Designing an antibody against a Streptomyces WD40 repeat protein

A lysine on one of the target's loops stood out in this site, its positive charge set among leucines and prolines. The target was a WD40 repeat domain-containing protein from Streptomyces, possibly a single domain of it, and the binder was an antibody Fv. All structures and changes in binding were predicted by computation, and none was confirmed by measurement.

Target sequence: MTGHTGAVRCVTFSPDGQLVASTGDDATVRFWSPVAGRPLGKPLTGHHGPVTGVSFAPNGGLLSTTGTDRTLRLWPHPAI

Starting antibody: VH: QVQLKESGPGLVAPSQSLSITCTVSGFSLSDYAVNWVRQPPGKGLEWLGMIKSGGSTSYNSALKSRLSISKDNSKSQVFLKMNSLHTDDTARYYCARQEANYLEYWGQGTTLTVSS VL: DIQMTQSPASLSASVGETVTITCRASGNIYNALAWYQQKQGKSPQLLVYYGSRLDDGVPSRFSGSGSGTQYSLKINSLQPEDFGSYYCQHLFLTPYTFGGGTKLEIK

Predicted starting complex, target first:
Amino acid sequence: MTGHTGAVRCVTFSPDGQLVASTGDDATVRFWSPVAGRPLGKPLTGHHGPVTGVSFAPNGGLLSTTGTDRTLRLWPHPAI
Amino acid sequence: QVQLKESGPGLVAPSQSLSITCTVSGFSLSDYAVNWVRQPPGKGLEWLGMIKSGGSTSYNSALKSRLSISKDNSKSQVFLKMNSLHTDDTARYYCARQEANYLEYWGQGTTLTVSS
Amino acid sequence: DIQMTQSPASLSASVGETVTITCRASGNIYNALAWYQQKQGKSPQLLVYYGSRLDDGVPSRFSGSGSGTQYSLKINSLQPEDFGSYYCQHLFLTPYTFGGGTKLEIK
């Protein structure tokens, strides 16, 4: 599974195990099917610099990301 | 190439049941959610429900007592069933593959007419 | 359930004009908003995802904006092929409701 154009910083499973989220030095958040091992949808952009962390909300609606741009951002949880 | 194609009975009497099949190609139903959307003649789009890759479903709140969505991954088919049909259920019915938080690939739709 | 209020319901405009269509969500949808174009007799086609991002192949005269509960689709310098119907949809939490639509007609 490749797609980031730099180091991958963080990876996590969604609470239901249906998704993998990854973050990287390319300032993107990417989603993957763990079964198929392939990308889902288009990368999320918005951070100005490496994205260093990602976490899914336990109730399933949101994920949060942190970056070296000193921001925390909220994103809708993609469905799969 | 990603394709979805709906097929259904075309014409059904009131109070009967509907079954529409979405046949997909170019992707696996184990990897993507599929949504059902309808459009009555001259009217807007109405979301009916969806089935996730793992098989869980969600439905339009107003219609959920009459709707059932299921699939057969090995046949690449998704099924929409609707009971107790009314003439107001006359519409074009679409299936669409969900890509994260948007619907990028749609079928051409199939028309259902509910008339006695 | 989150409802989408889309306005205007219909709009007449001339080629070369700029138009704006709006959608208001009844609760925060965190940019989980898509815009679709539907031409007469055709399936809907994705224009914008995540509130502001253009799908591949969509002309740059289309732009999406907004956040939270307020979203807009702007079409600069209308072309003849832009006339048709437009719908917003949220895909935050099910049910994934559509706006009521906007019919864009040539003046």

Numbering runs sequentially along each chain, and residues without a chain label belong to the target. Initially the lysine, Lys42, formed salt bridges with heavy-chain Glu104 and light-chain Asp55. Each trial edited the current lead, the best design so far, and was compared with it.

Trial 1 changed light-chain tyrosine 49 to asparagine, and the predicted effect was strongly favorable for binding. The framework tyrosine had rested against Lys42, whereas asparagine made no lasting contact. Lys42 lost its bonds to heavy-chain Tyr102 and Glu104 but paired with light-chain Asp56, and light-chain Arg53 hydrogen-bonded to the Pro43 backbone. Removing the ring may have let this target loop settle differently. The variant became the current lead.

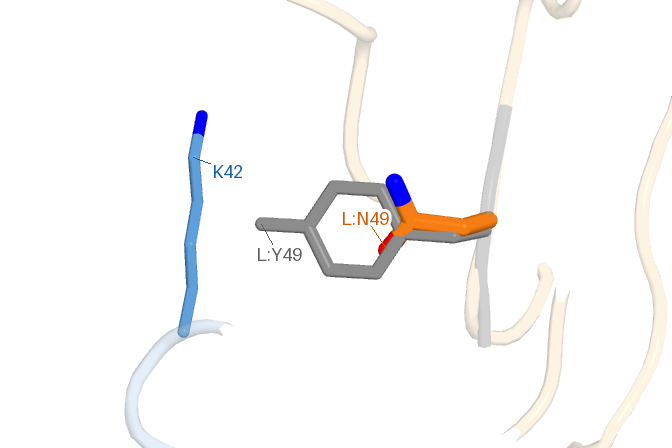
Light-chain tyrosine 49 to asparagine near Lys42, with the old side chain gray, the new one orange and target residues blue. Here and below, any dashes link polar atoms that lie close in one sampled model; only those that persist from model to model count as bonds in the text.

In trial 2, the outcome of heavy-chain aspartate 31 to proline with heavy-chain alanine 100 to serine was a predicted loss of binding. In CDR-H1, proline lay against Ala36 but could not replace aspartate's salt bridge with Arg38. In CDR-H3, serine touched Pro78 without alanine's backbone hydrogen bond to Ala79. Either loss could have mattered.

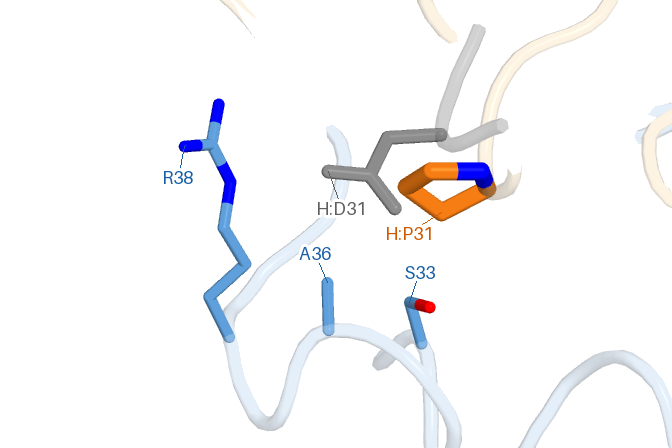
Heavy-chain aspartate 31 to proline, with Ser33, Ala36 and Arg38.

The trial 3 variant, heavy-chain aspartate 31 to asparagine with light-chain phenylalanine 92 to alanine, showed a large loss in modelled affinity. The edits removed the charge facing Arg38 and the CDR-L3 ring covering Gly61 and Leu62. No reliable binding arrangement emerged, so the new contacts were unknown.

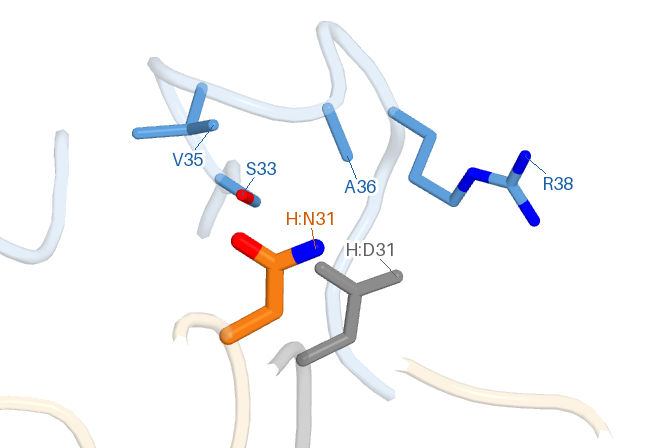
Heavy-chain aspartate 31 to asparagine, with Ser33, Val35, Ala36 and Arg38.

Trial 4 combined light-chain tyrosine 50 to valine and light-chain arginine 53 to lysine, both in CDR-L2, and was predicted to be unfavorable for binding. Valine, probably too short, lost tyrosine's contact with Leu44. Lysine only grazed Lys42 and Thr45, lacking arginine's hydrogen bond to the Pro43 backbone.

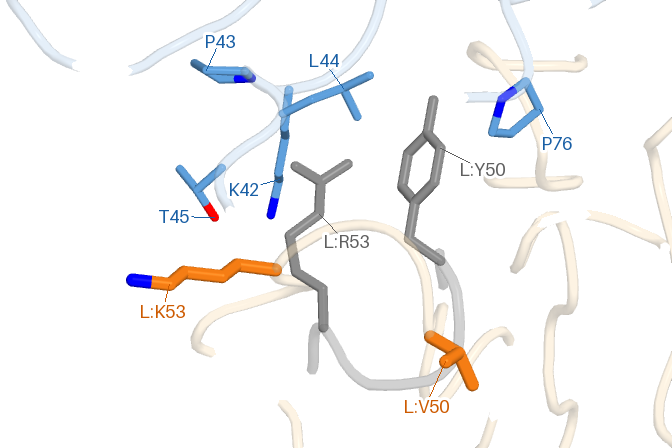
Light-chain tyrosine 50 to valine and arginine 53 to lysine, with Lys42, Pro43, Leu44, Thr45 and Pro76.

The outcome of trial 5, heavy-chain serine 53 to threonine with heavy-chain glutamate 99 to aspartate, was a computed loss of binding. Threonine in CDR-H2 still leaned on Ile80 but lost serine's backbone hydrogen bond to it. Aspartate, one carbon shorter than glutamate, no longer reached the Gly41 backbone.

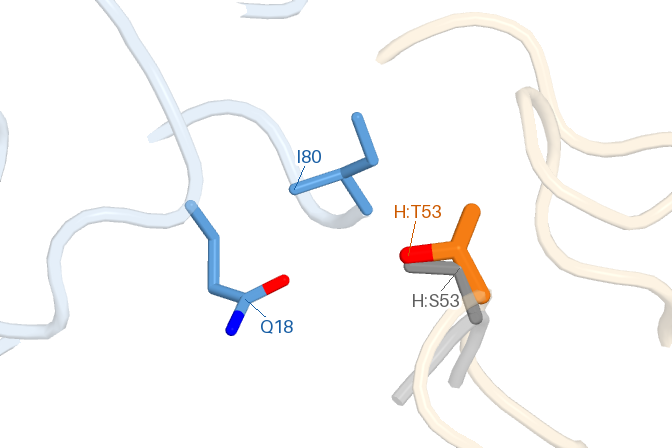
Heavy-chain serine 53 to threonine, with Gln18 and Ile80.

Trial 6's variant, heavy-chain alanine 33 to phenylalanine with heavy-chain serine 53 to tyrosine, lost a great deal of predicted affinity. Alanine had brushed Ile80 and serine had bonded to its backbone. The rings instead met Ala79 and Gln18, respectively, while CDR-H3 lost hydrogen bonds to Gly41 and Ala79. Their bulk may have displaced the end of the target chain.

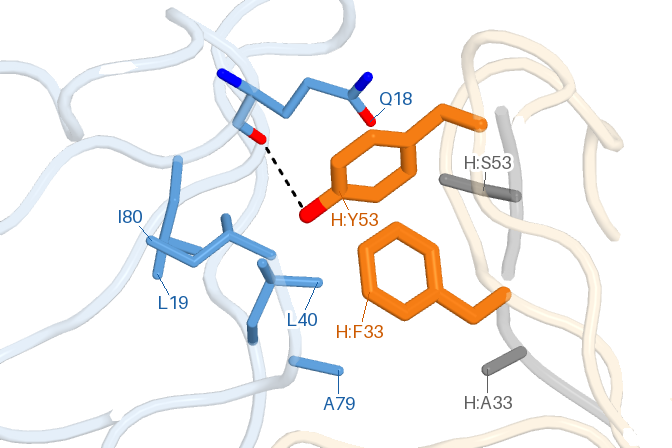
Heavy-chain alanine 33 to phenylalanine and serine 53 to tyrosine, with Gln18, Leu40, Ala79 and Ile80.

Trial 7 paired heavy-chain serine 53 to glycine with light-chain tyrosine 50 to arginine, and the modelled effect was strongly unfavorable for binding. Glycine lost the backbone bond and most of the contact with Ile80. Arginine still reached Leu44, but its charge may have suited that hydrophobic side chain less than tyrosine's ring had.

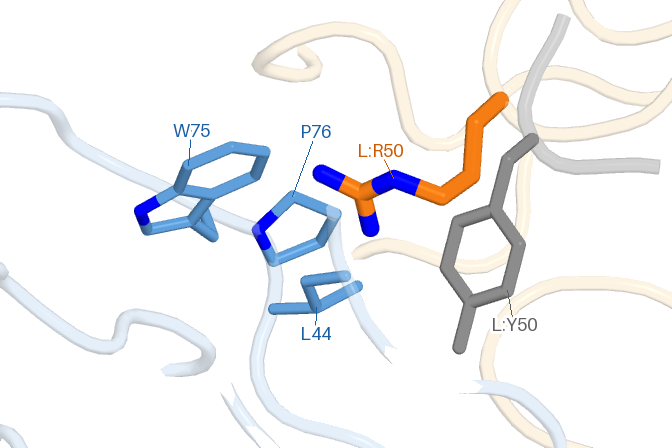
Light-chain tyrosine 50 to arginine, with Leu44, Trp75 and Pro76.

In trial 8, the outcome of heavy-chain glycine 54 to arginine with light-chain arginine 53 to glutamine was a predicted gain in binding. The new arginine lay against Gln18, where glycine had made no lasting contact, and neighboring heavy-chain Ser53 gained hydrogen bonds to Gln18 and Ile80. Glutamine kept the Pro43 backbone bond and added bonds to Thr45's backbone and side chain. Its neutral amide can both donate and accept hydrogen bonds, and may also have eased repulsion near Lys42. Both edits entered the current lead, their separate contributions unknown.

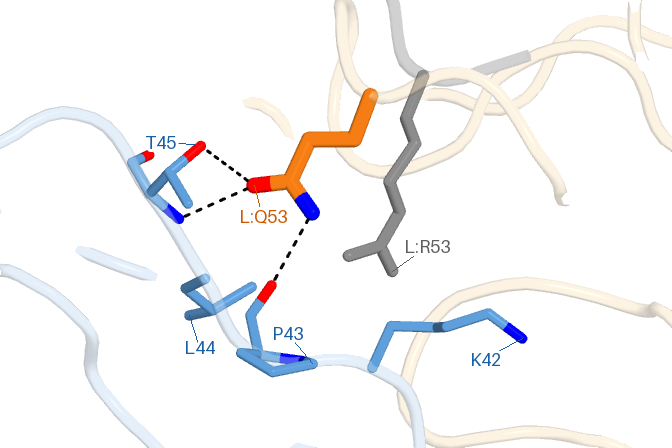
Light-chain arginine 53 to glutamine, with Lys42, Pro43, Leu44 and Thr45.

The trial 9 variant, heavy-chain aspartate 31 to tyrosine with heavy-chain lysine 52 to arginine, showed a loss in computed affinity. Tyrosine covered Val35 and Ala36 but gave up the Arg38 salt bridge. Arginine sat more firmly on Ile80 than lysine had, while heavy-chain Ala100 lost its Ala79 bond. The extra packing apparently did not compensate.

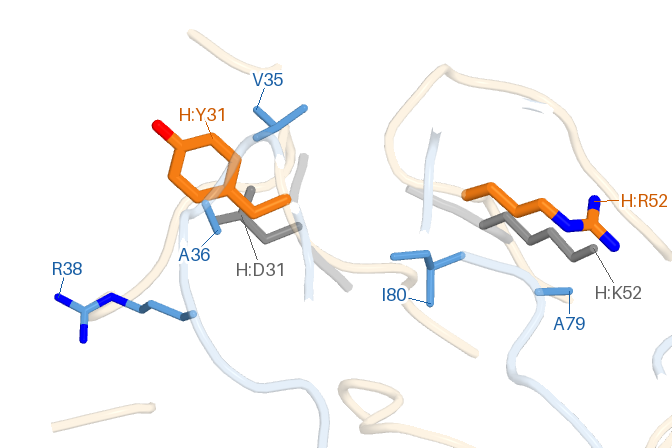
Heavy-chain aspartate 31 to tyrosine and lysine 52 to arginine, with Val35, Ala36, Arg38, Ala79 and Ile80.

Trial 10 joined heavy-chain aspartate 31 to tyrosine with heavy-chain alanine 100 to valine, and the predicted effect was unfavorable for binding. Tyrosine again traded the salt bridge for packing. Valine kept alanine's contacts with Leu40 and Pro78 but lost the Ala79 backbone bond, perhaps because its branched side chain held the backbones apart.

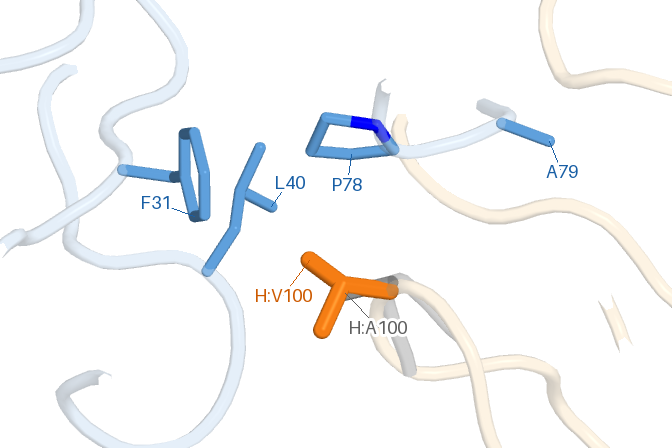
Heavy-chain alanine 100 to valine, with Phe31, Leu40, Pro78 and Ala79.

The outcome of trial 11, heavy-chain arginine 54 to histidine with light-chain tyrosine 30 to phenylalanine, was a large predicted loss of binding. Histidine abandoned Gln18 and only skimmed Ile80, and heavy-chain Ser53 lost hydrogen bonds to both. In CDR-L1, phenylalanine preserved the packing against Leu62 and Leu74. The contacts pointed toward CDR-H2, though neither edit was tested alone.

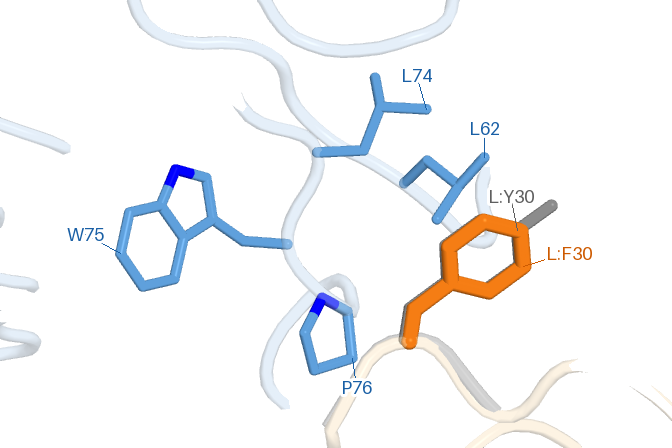
Light-chain tyrosine 30 to phenylalanine, with Leu62, Leu74, Trp75 and Pro76.

Trial 12's variant, light-chain aspartate 55 to alanine, showed no real change in modelled affinity. Both side chains only grazed Lys42, so the aspartate had probably contributed little in this lead. Elsewhere, heavy-chain Glu99 replaced heavy-chain Asp31 as the salt-bridge partner of Arg38. The edit was not kept.

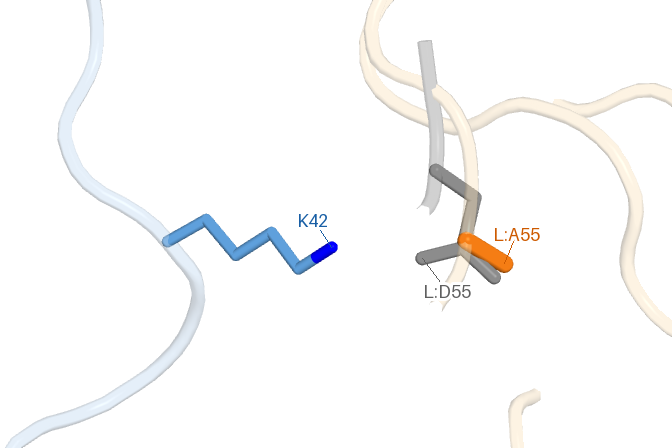
Light-chain aspartate 55 to alanine, with Lys42.

Trial 13 combined heavy-chain serine 53 to valine with light-chain tyrosine 30 to phenylalanine, and the computed effect was unfavorable for binding. Valine retained the backbone-to-backbone bond with Ile80 but, having no hydroxyl, lost serine's other hydrogen bonds to Gln18 and Ile80. Phenylalanine again kept both leucine contacts, although a cost from its missing hydroxyl could not be excluded.

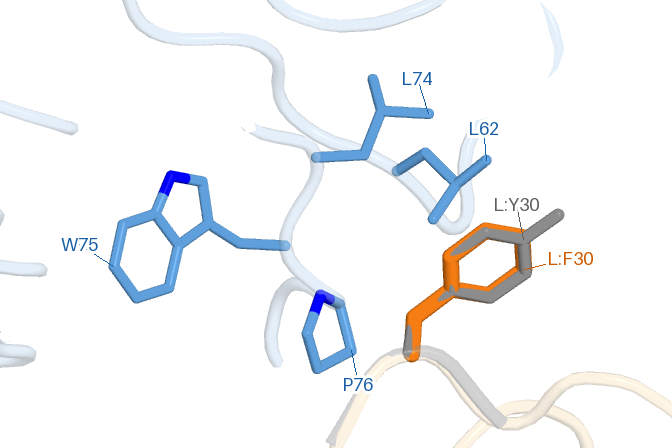
Light-chain tyrosine 30 to phenylalanine beside Leu62, Leu74, Trp75 and Pro76.

In trial 14, the outcome of heavy-chain tyrosine 102 to glutamate with light-chain alanine 32 to leucine was a large predicted loss of binding. Tyrosine had hydrogen-bonded to the Lys42 backbone, and alanine had sat against Pro76. The complex could not be modelled with confidence, so crowding of Pro76 by leucine remained only a possible explanation.

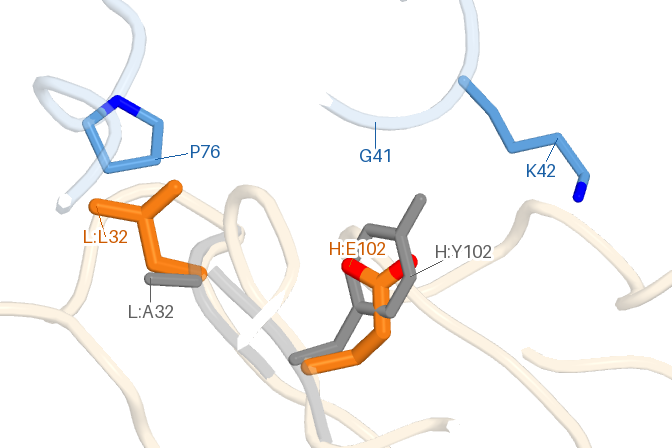
Heavy-chain tyrosine 102 to glutamate and light-chain alanine 32 to leucine, laid onto the earlier design's pose, with Gly41, Lys42 and Pro76.

The trial 15 variant, light-chain alanine 32 to glycine with light-chain aspartate 55 to glutamate, showed a gain in predicted affinity. Glutamate's extra carbon apparently gave it the reach for a Lys42 salt bridge. Glycine made less contact with Pro76, but light-chain Tyr30 and Asn31 now met Trp75, suggesting that CDR-L1 had moved closer. Both edits joined the current lead.

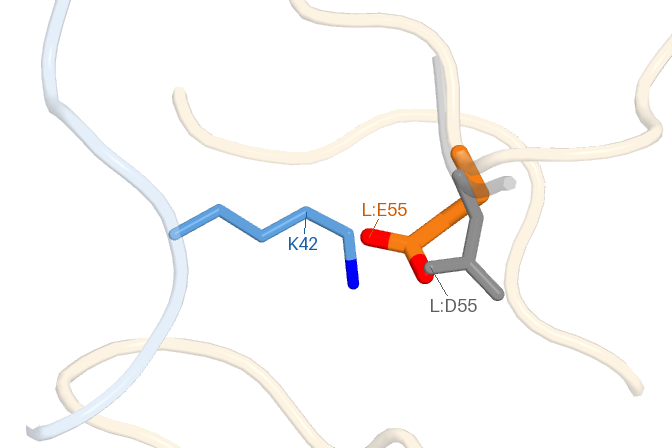
Light-chain aspartate 55 to glutamate, with Lys42.

Trial 16 paired heavy-chain tyrosine 102 to histidine with light-chain tyrosine 30 to isoleucine, and the predicted effect was strongly unfavorable for binding. The shorter histidine lost the Lys42 backbone bond. Isoleucine kept Leu74 and Trp75 but missed Leu62 and Pro76, which the broad ring had also covered.

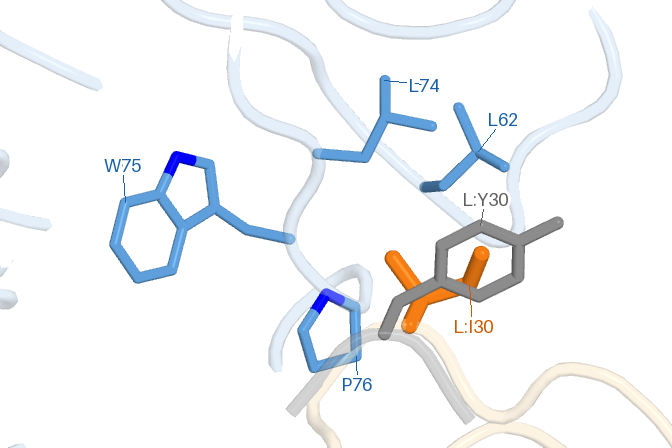
Light-chain tyrosine 30 to isoleucine, with Leu62, Leu74, Trp75 and Pro76.

The outcome of trial 17, heavy-chain aspartate 31 to tyrosine with heavy-chain lysine 52 to arginine, was no real change in computed binding. Tyrosine again exchanged the Arg38 salt bridge for Val35 packing, and arginine, like lysine, only brushed Ile80. Unlike in trial 9, the Ala79 backbone bond survived, which might explain the milder result on this lead. The pair was not kept.

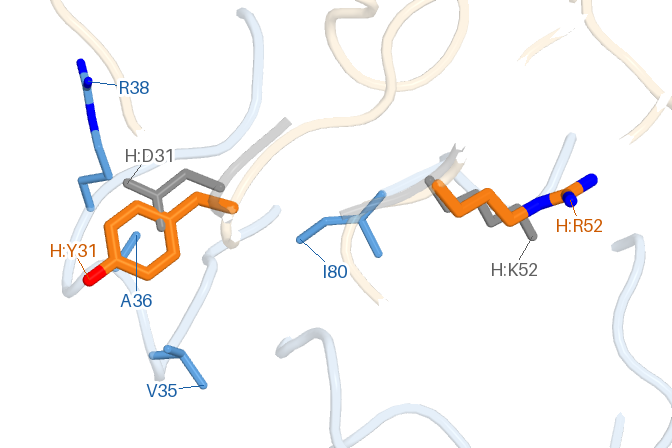
Heavy-chain aspartate 31 to tyrosine and lysine 52 to arginine, with Val35, Ala36, Arg38 and Ile80.

The best design was the trial 15 variant, predicted to bind far better than the start, with a confidently modelled interface. It carried heavy-chain Arg54 and light-chain Gly32, Asn49, Gln53 and Glu55.

Final antibody: VH: QVQLKESGPGLVAPSQSLSITCTVSGFSLSDYAVNWVRQPPGKGLEWLGMIKSRGSTSYNSALKSRLSISKDNSKSQVFLKMNSLHTDDTARYYCARQEANYLEYWGQGTTLTVSS VL: DIQMTQSPASLSASVGETVTITCRASGNIYNGLAWYQQKQGKSPQLLVNYGSQLEDGVPSRFSGSGSGTQYSLKINSLQPEDFGSYYCQHLFLTPYTFGGGTKLEIK

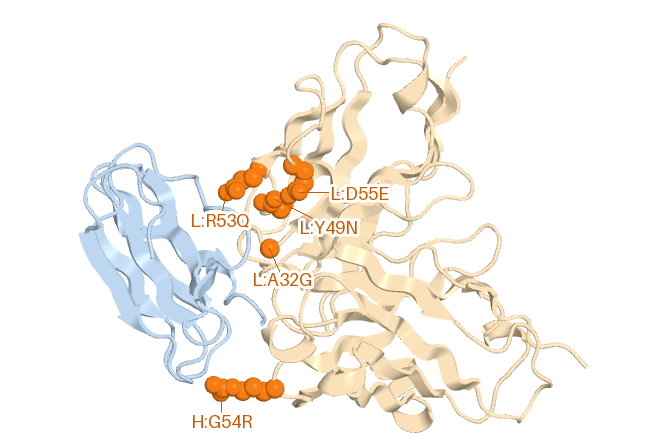
The final complex, with the target pale blue, the binder pale orange and side chains that differ from the start as orange spheres.

Most edits came in pairs, so the preferences were largely inferred. Around Lys42 to Thr45, the predictions favored light-chain asparagine over tyrosine at 49, a neutral amide at 53 and a long acidic side chain at 55, with heavy-chain Tyr102 and Glu104 also holding Lys42. They favored keeping aromatic rings at light-chain 30, 50 and 92 against the hydrophobic surface of Leu44, Leu62 and Leu74 to Pro76, and very little bulk at light-chain 32.

On the heavy chain, the predictions favored serine at 53 and arginine at 54 for Gln18 and Ile80, and alanine at 100 for backbone pairing with Ala79. Aspartate at 31 suited Arg38, though it was not always essential. They weighed against bulky or branched side chains at heavy-chain 33, 53 and 100, and against replacing the interface tyrosines with shorter or charged residues at heavy-chain 102 and light-chain 30 and 50.